# Nanobody variants against a betaproteobacterial nucleotidyltransferase domain protein

A leucine on one of the target's helices marks the centre of this site, where the starting nanobody brings together side chains from its framework and CDR3. The target is a polymerase beta nucleotidyltransferase domain-containing protein from Betaproteobacteria.

Target sequence: MLAYSRIISLPLLPKYFAKLFMPASRPIDFSAVVTALKDMVPSLTAVYAFGSQVSGDAGPESDLDVALMADETLGAEVLWDLASRLAGIVGCPVDLLNLRSASTVMQYRIVTTGQRLWARDEQAALYEAFILSQKTALDEARAGLLQDIQRTGTVYG

Starting nanobody: QVQLQESGGGLVQAGGSLRLSCTTSGFTLGILLLSWFRQAPGEEREFVGAINRENGAPYYADSVKGRFTISRDNAKNTFYLQMNSLKTEDTAVYYCAALQESPRTGKFKGYWGQGTQVTVSS

Predicted structure:
């Protein structure tokens, strides 16, 4: 039993950051996004917002970028249907992705520069730690490859 | 079933050292990550560091890099957090955690210990 289900604070944004950035036209109701997703996806475990709506660079025509995690696998058609429903709620196009299916680089960007809007329990924080670990391993592998290319002098011909 | 139990917490003066232990109950197959988190009163649980089981590469939060080291002893099913140069802001309940992925379903499950108190006095 999870008596521990609490809203997790924003791990990535300084407190004053949300205060400094005025939305270009109309603020996105992130609470409505979370409520709708919880209703439509019973297995939902976490929701993130990222991209321009979080960075403060959003204009009146900006899409809303949302990532989710869930216990069940959601296919592409389901994600498109959910995104369409969310767009009707928030009044702008929504790009919705499954965090676990995204590339390691994208996962890292979402968890380090985005905003965790909601988590069912502490499982989300642990998965974020895994993403950070995976990104570190990826960076080390790429550094070794670049050294090998530089040593051979055959990079790019 | 995976069980995690922390030990080694206590009171220590700033600048001192402390080693925390996390004993797992022998179920290490399918575990992707072993991690330490901490929680100060009134605050949310904060990532401290982790070790990826497969590649063994540790990763640390910026606030503890250079001061904390994660290691493990597979023979004892124990993993450790060595904390050096402790500061008063390191005062928290420390939790060990494990992330498991089921090979049959692909579902992820996190396991948490009960926590051990670390208090750093000035």
């Amino acid at each position: 039993m999870l008596a521990y289900s609490r809203i997790i604070s924003l791990p990535l944004l300084p407190k004053y950051f949300a205060k400094l950035f005025m939305p270009a036209s109309r603020p996105i109701d992130f609470s409505a996004v979370v409520t709708a997703l919880k209703d439509m996806v019973p297995s939902l475990t976490a929701v993130y917002a990222f991209g321009s709506q979080v960075s403060g660079d959003a204009g009146p025509e900006s899409d809303l970028d949302v990532a989710l995690m869930a216990d069940e696998t959601l296919g592409a058609e389901v994600l498109w249907d959910l995104a369409s429903r969310l767009a009707g709620i928030v009044g702008c196009p929504v790009d919705l992705l499954n965090l676990r299916s995204a590339s390691t680089v994208m996962q890292y960007r979402i968890v380090t520069t985005g905003q965790r809007l909601w988590a069912r329990d502490e499982q989300a924080a642990l998965y974020e730690a895994f993403i950070l670990s995976q990104k570190t391993a990826l960076d080390e592998a790429r550094a070794g490859l670049l050294q090998d290319i530089q040593r051979t002098g055959t990079v790019y011909g | 079933q995976v069980q995690l139990q922390e030990s080694g917490g206590g009171l220590v003066q700033a600048g001192g050292s402390l080693r925390l232990s996390c004993t797992t109950s022998g179920f290490t197959l399918g575990i992707l990550l072993l991690s330490w988190f901490r929680q100060a009163p009134g605050e949310e649980r904060e990532f401290v560091g982790a070790i990826n089981r497969e590649n063994g590469a540790p990763y640390y939060a910026d606030s503890v890099k250079g001061r904390f080291t994660i290691s493990r002893d597979n023979a004892k099913n124990t993993f450790y957090l060595q904390m050096n140069s402790l500061k008063t802001e390191d005062t928290a309940v420390y939790y060990c955690a494990a992330l498991q992925e089921s090979p049959r379903t692909g579902k992820f499950k996190g396991y948490w210990g009960q926590g051990t108190q670390v208090t750093v006095s000035s």

All structures and binding effects here are computed, not measured. Numbering is sequential along each chain rather than by an antibody scheme. Every substitution is in the binder, and each variant is built on and compared with the best design so far, called the reference.

## 1. N55S/A98V

N55 in CDR2 grazes target A137, and A98 in CDR3 only brushes target L126. Our calculations indicate that N55S/A98V favors complex formation, and the variant becomes the reference. S55 and V98 keep the same marginal contacts, so the interface does not explain the gain, and neither substitution can be credited alone.

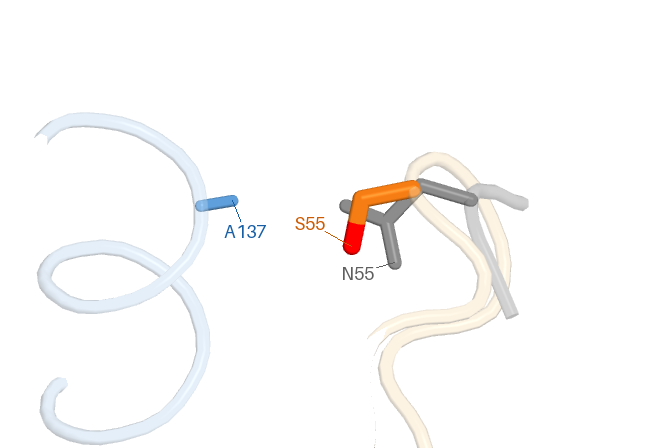
N55S beside target A137, with the old side chain in gray, the new one in orange and the target residue in blue. These views use one predicted model apiece and draw its polar contacts as dashes; the text counts only contacts that most of the models share.

## 2. G110V

G110 in CDR3 makes a backbone hydrogen bond to target Q123. Against the reference, G110V is predicted to bind better, and it is carried forward.

Valine rests against target Q123 and L126, probably filling space that glycine leaves empty. Elsewhere, binder L33 reaches target L126, binder N52 settles against target S133, and binder F37 trades target A125 for E122. The salt bridge from binder E44 to target R116 is lost, as is the contact of binder R45 with target E122. The added packing seems to outweigh these losses.

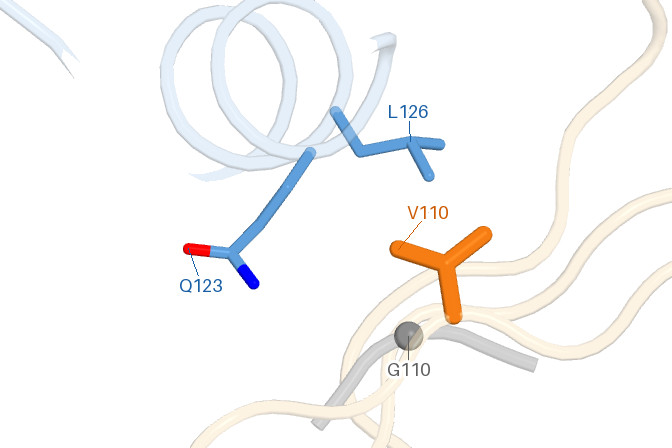
G110V with target Q123 and L126.

## 3. E101D

E101 in CDR3 forms a salt bridge with target R100. In the presence of E101D, modelled binding appears diminished, so glutamate stays. Aspartate still makes the bridge, while binder N52 loses its packing against target S133. With the charge unchanged, the shorter side chain may reach the arginine only at some cost in geometry.

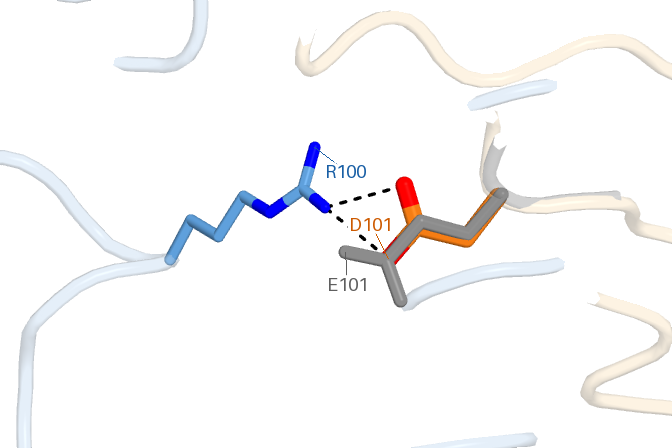
E101D with target R100.

## 4. L33Y

L33 in CDR1 sits among target L126, A129 and F130. Our calculations indicate that L33Y strongly disfavors complex formation, and the reference stands. No reliable bound arrangement emerges, so there are no new contacts to read. A bulky ring tipped with a hydroxyl plausibly fits poorly into this close, nonpolar patch.

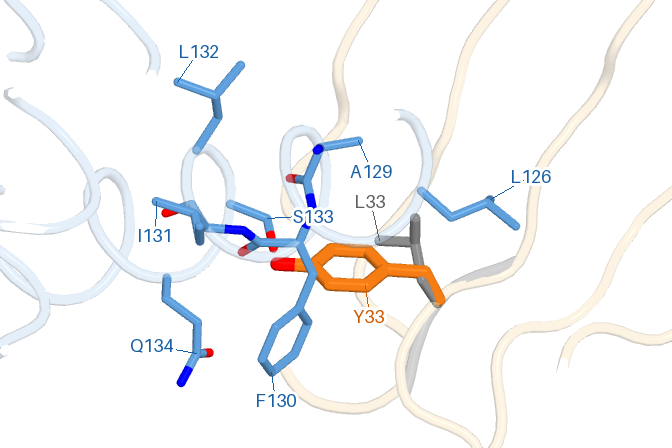
L33Y overlaid on the reference pose, with target L126 and A129 through Q134.

## 5. G106Q

G106 in CDR3 hydrogen-bonds to target R100 through its backbone. The predicted binding of G106Q is about equal to that of the reference, which is retained. Glutamine preserves the bond, as might be expected of a main-chain interaction. Binder F108 gains a backbone hydrogen bond to target Q123 and binder Y59 leaves target A129, with little apparent net effect.

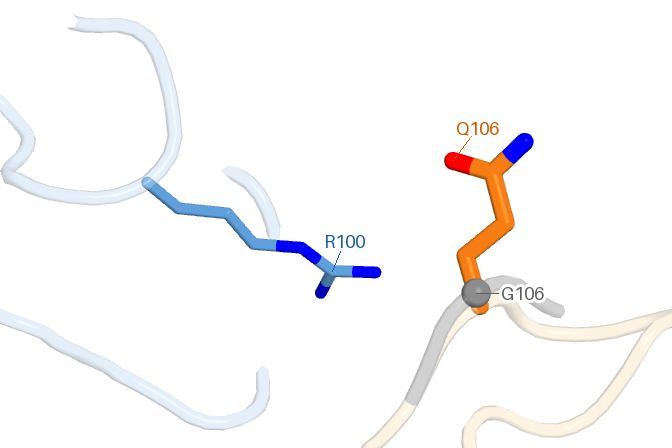
G106Q with target R100.

## 6. A50F

A50 in CDR2 lies just within reach of target A129. With A50F, computed binding appears greatly diminished, and alanine is kept.

The ring contacts target A129 and S133, but the nanobody shifts. Binder F37, F47 and A57 lose their contacts with target E122, A129 and S133, respectively. Phenylalanine probably acts as a wedge where there is room only for a small side chain.

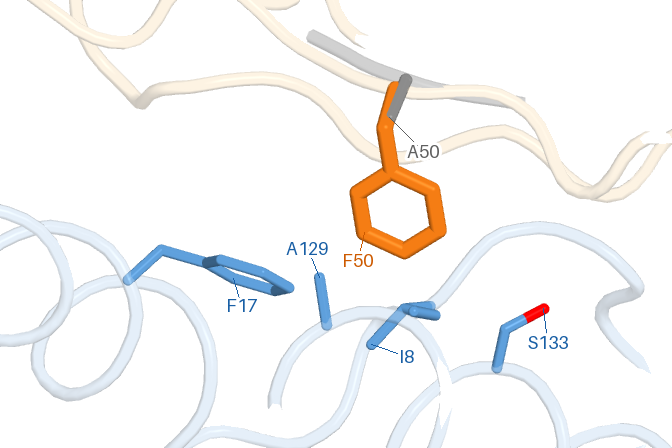
A50F with target I8, F17, A129 and S133, the reference superposed on the variant.

## 7. L32V/G106D

L32 in CDR1 leans on target F130, and the backbone of binder G106 bonds to target R100. Our calculations indicate that L32V/G106D disfavors complex formation, so neither substitution is kept.

Both contacts survive, although binder F108 loses target M69. Valine may cover the target ring less well, or aspartate may suit the loop less well than glycine or glutamine. The pair does not separate these possibilities.

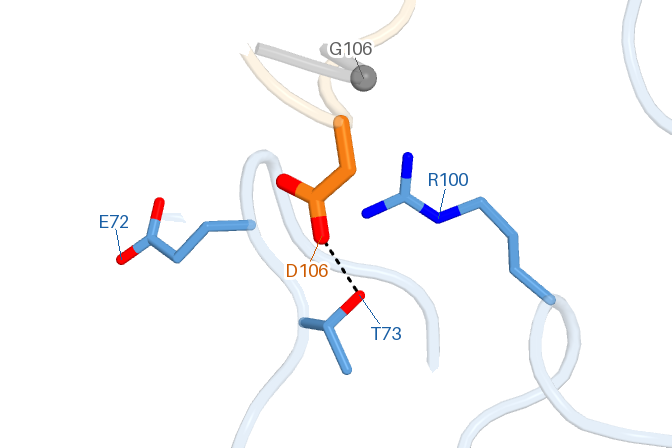
G106D with target E72, T73 and R100.

## 8. N52W/F108H

N52 in CDR2 hydrogen-bonds to target S133 and Q134, while F108 in CDR3 lies against target M69, R100, Q123 and Y127. N52W/F108H is predicted to bind far worse than the reference and is dropped.

The variant cannot be placed on the target with confidence. Tryptophan may crowd a compact polar site, and histidine makes a packing side chain more polar. Either or both could be responsible.

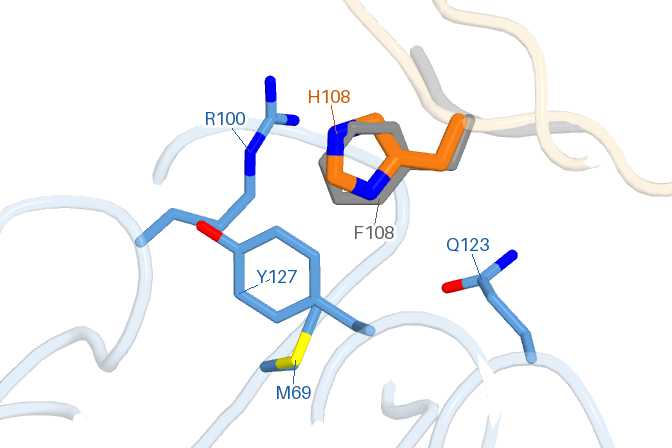
F108H overlaid on the reference pose, with target M69, R100, Q123 and Y127.

## 9. F108L

Binder F108, which touches target M69, R100, Q123 and Y127, now changes alone. In the presence of F108L, modelled binding appears enhanced, and this variant becomes the reference.

Leucine gives up M69, keeps the other contacts and adds a backbone hydrogen bond to target Q123. That bond also appears in earlier variants that bring no gain, so it is unlikely to be the whole explanation. A smaller, more flexible hydrophobic side chain may simply fit better here.

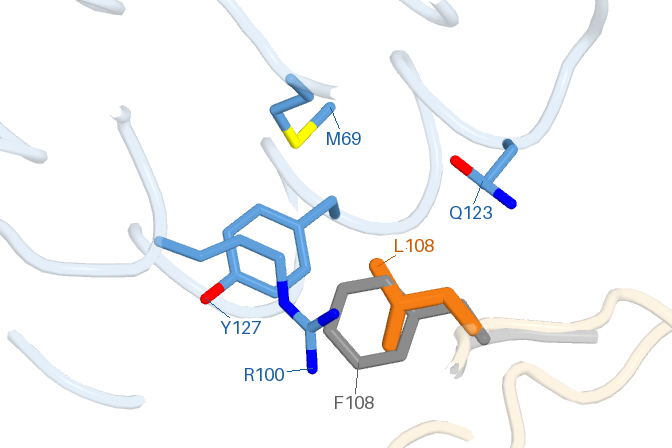
F108L with target M69, R100, Q123 and Y127.

## 10. L99H

L99 in CDR3 nestles against target L126 and Y127. Our calculations indicate that L99H heavily disfavors complex formation, and leucine stays. The model offers no dependable complex. A likely cause is the cost of burying histidine's polar ring nitrogens against a largely hydrophobic surface.

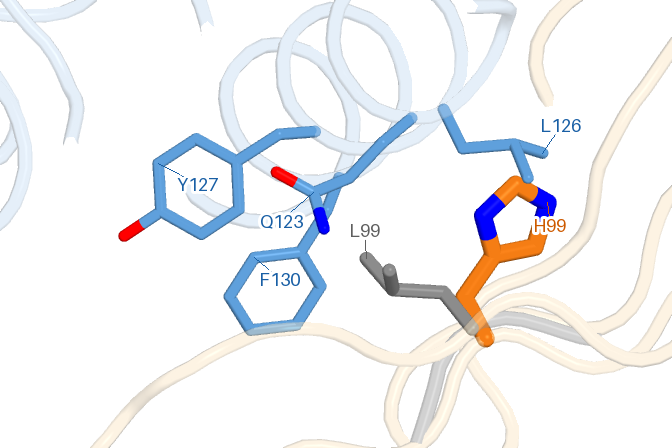
L99H overlaid on the reference pose, with target Q123, L126, Y127 and F130.

## 11. L33V/V110I

Binder L33 contacts target L126, A129 and F130, and binder V110 contacts target Q123 and L126. Predicted binding of L33V/V110I is roughly equivalent to that of the reference, which remains in place.

The shorter V33 retains only F130, whereas the longer I110 extends its contacts to target E122. A loss at one position may offset a gain at the other, or both substitutions may be nearly neutral.

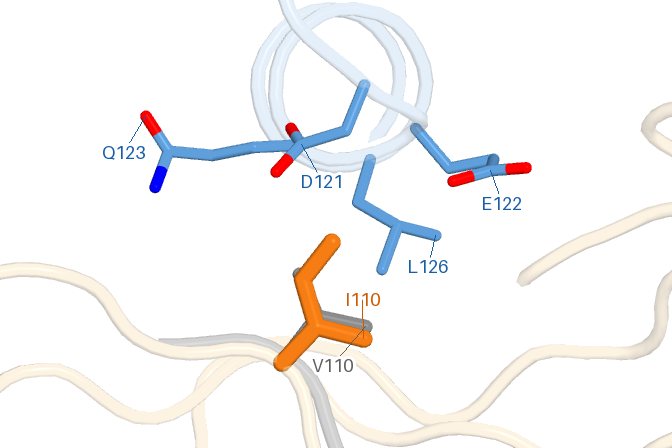
V110I with target D121, E122, Q123 and L126.

## 12. L33F/N52H

Binder L33 occupies the patch formed by target L126, A129 and F130, and binder N52 bonds to target S133 and Q134 farther along the helix. With L33F/N52H, computed binding appears sharply diminished, and the pair is set aside.

No trustworthy pose results. Neither substitution is isolated, but the outcome resembles those of L33Y and N52W/F108H, consistent with rings fitting poorly along this stretch.

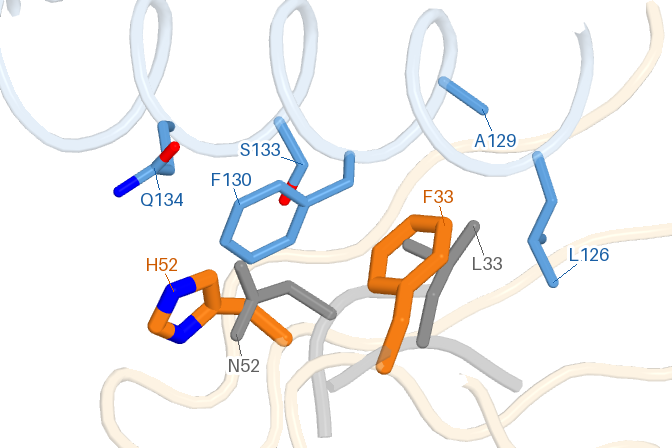
L33F/N52H with target L126, A129, F130, S133 and Q134.

## 13. N52Y

Binder N52 rests on target S133 and hydrogen-bonds to both it and Q134. Our calculations indicate that N52Y strongly disfavors complex formation, so asparagine is retained.

Tyrosine lies against target F130, S133 and Q134 without the hydrogen bonds, and binder A57 loses target S133. This single substitution shows that position 52 is sensitive in its own right. Added surface contact apparently cannot replace a small amide matched to polar partners.

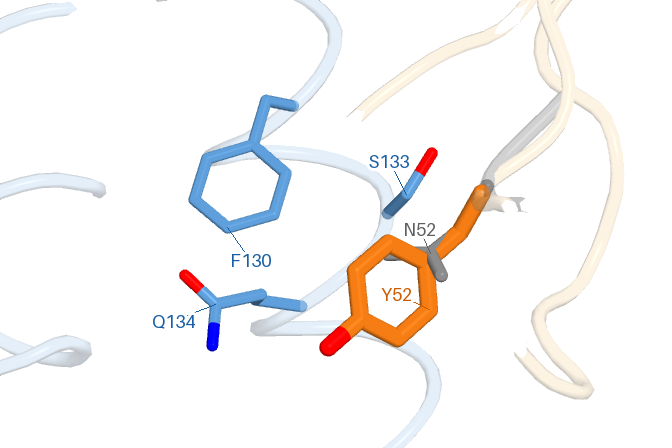
N52Y with target F130, S133 and Q134.

## 14. N52L/A57W

In CDR2, N52 bonds to target S133 and Q134, and A57 touches target S133 and T136. Compared with the reference, N52L/A57W is predicted to bind worse and is not carried forward.

Leucine contacts target F130, S133 and Q134, but its side chain cannot hydrogen-bond. Tryptophan spreads across target S133, T136, A137 and E140. Given N52Y, the missing bonds are a reasonable suspect, though the tryptophan's contribution is unresolved.

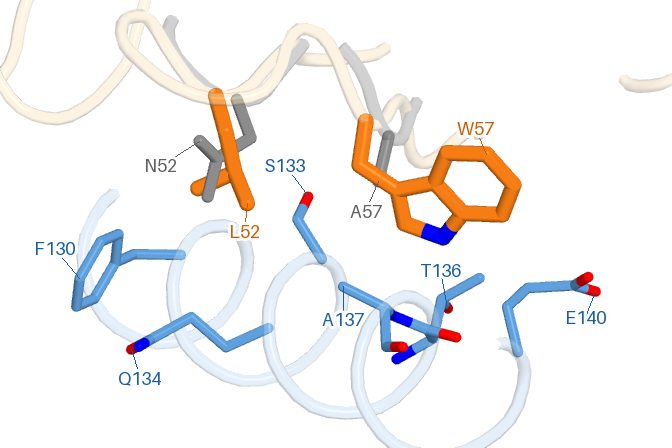
N52L/A57W with target F130, S133, Q134, T136, A137 and E140.

## 15. S35R

S35 in CDR1 makes only glancing contact with target L126. In the presence of S35R, modelled binding appears greatly diminished, and the reference is unchanged.

The nanobody adopts a different pose, with arginine against target W80 and salt-bridged to target D81. The long, charged side chain probably cannot be housed beside L126, so the new bridge comes at the expense of the original fit.

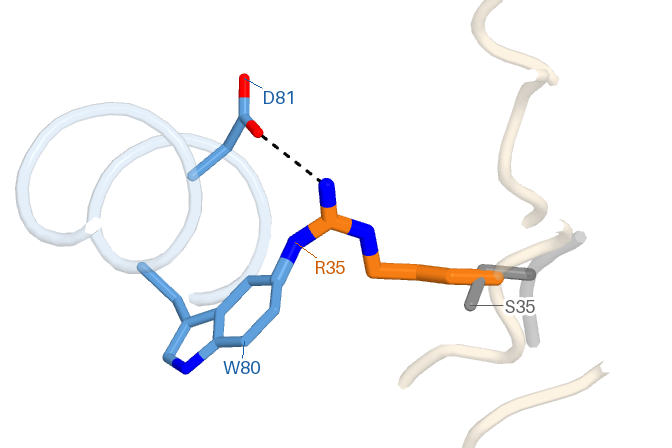
S35R with target W80 and D81, the reference superposed on the variant.

## 16. S35L

The same binder serine, at the fringe of target L126, now becomes leucine. Our calculations indicate that S35L disfavors complex formation, and serine stays.

Leucine does engage L126, but the pose shifts, separating binder L33, F37 and F47 from target L126, E122 and A129, respectively. Since both a charged and a nonpolar replacement move the binder, size is the likely shared problem.

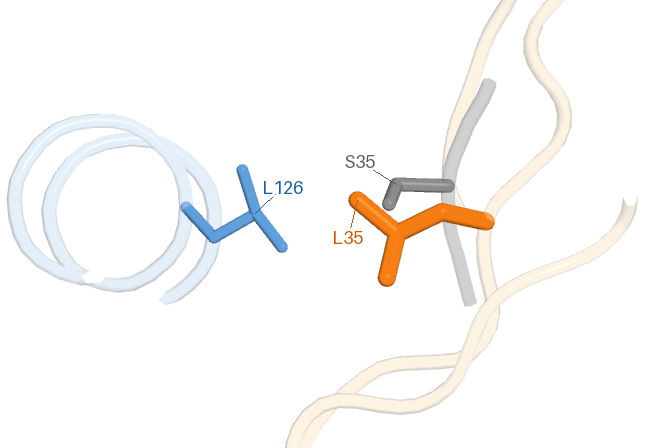
S35L with target L126.

## 17. A57L

Binder A57 sits against target S133 and T136. A57L is predicted to bind about as well as the reference and is not adopted. Leucine keeps these contacts and adds target A137, while binder F47 loses target A129. The position seems to have room for a larger side chain without rewarding it.

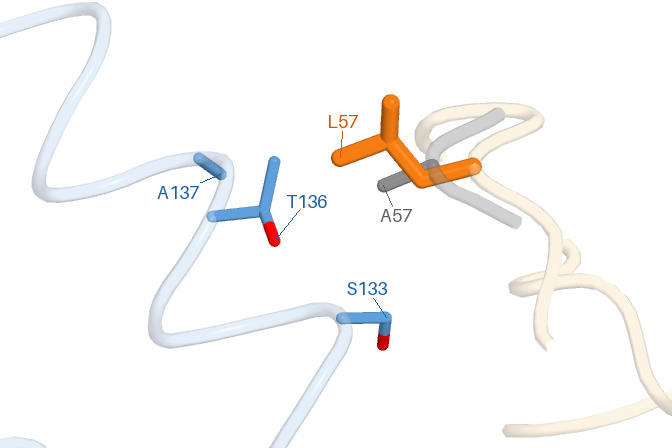
A57L with target S133, T136 and A137.

## 18. L108S

Binder L108 fits against target R100, Q123 and Y127, with a backbone hydrogen bond to Q123. With L108S, computed binding appears severely diminished, so leucine is kept.

Serine hydrogen-bonds to target R100, and binder R45 gains a salt bridge to target E122, but the leucine's packing and backbone bond disappear. Together with F108L, this suggests that the position needs hydrophobic bulk of a suitable shape.

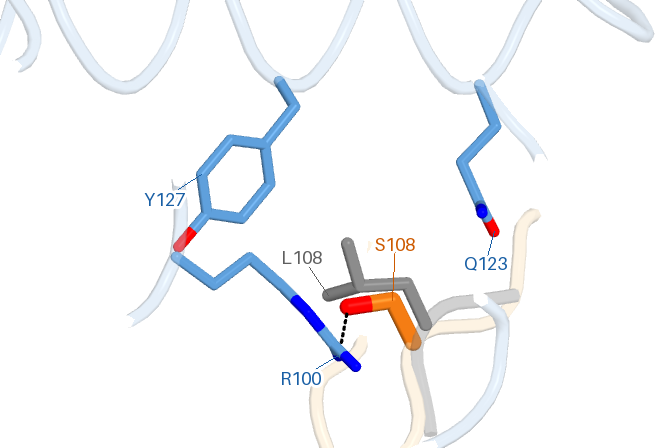
L108S with target R100, Q123 and Y127.

## The final design

The best design overall is variant 9, which carries N55S/A98V/F108L/G110V. It is predicted to bind far better than the starting nanobody, and its interface is modelled with confidence.

Final sequence: QVQLQESGGGLVQAGGSLRLSCTTSGFTLGILLLSWFRQAPGEEREFVGAINRESGAPYYADSVKGRFTISRDNAKNTFYLQMNSLKTEDTAVYYCAVLQESPRTGKLKVYWGQGTQVTVSS

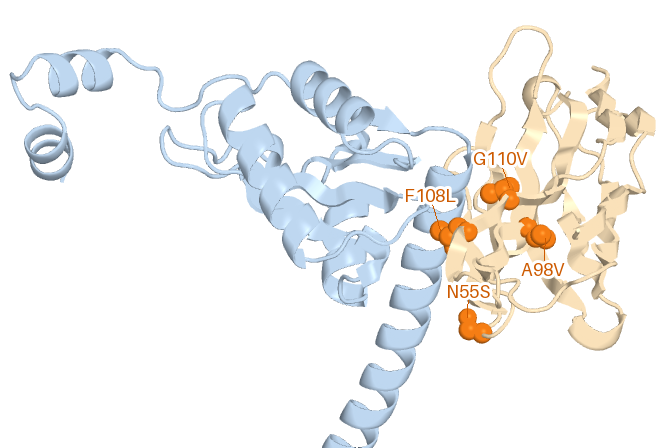
The whole final complex, with the target in pale blue, the binder in pale orange and the side chains that differ from the start as orange spheres.

## What this target wants from a binder

The predictions favor medium-sized aliphatic side chains along the helix face that carries target Q123, L126, Y127, A129 and F130. Binder L33, L99, L108 and V110 supply them, flanked by L32, Y59 and the framework aromatics F37, F47 and W112. Leucine ranks above phenylalanine and far above serine at binder position 108, and valine ranks above glycine at 110.

Around this core, the predictions favor polar groups of matching reach: binder N52 for target S133 and Q134, and glutamate rather than aspartate at binder position 101 for target R100. Binder positions 57 and 106 tolerate leucine and glutamine, respectively, without benefit.

The predictions disfavor aromatic rings at binder positions 33 and 52, polar replacements at 99 and 108, and bulk at 35 and 50. At those last two positions, small residues appear to let the rest of the nanobody seat against the helix.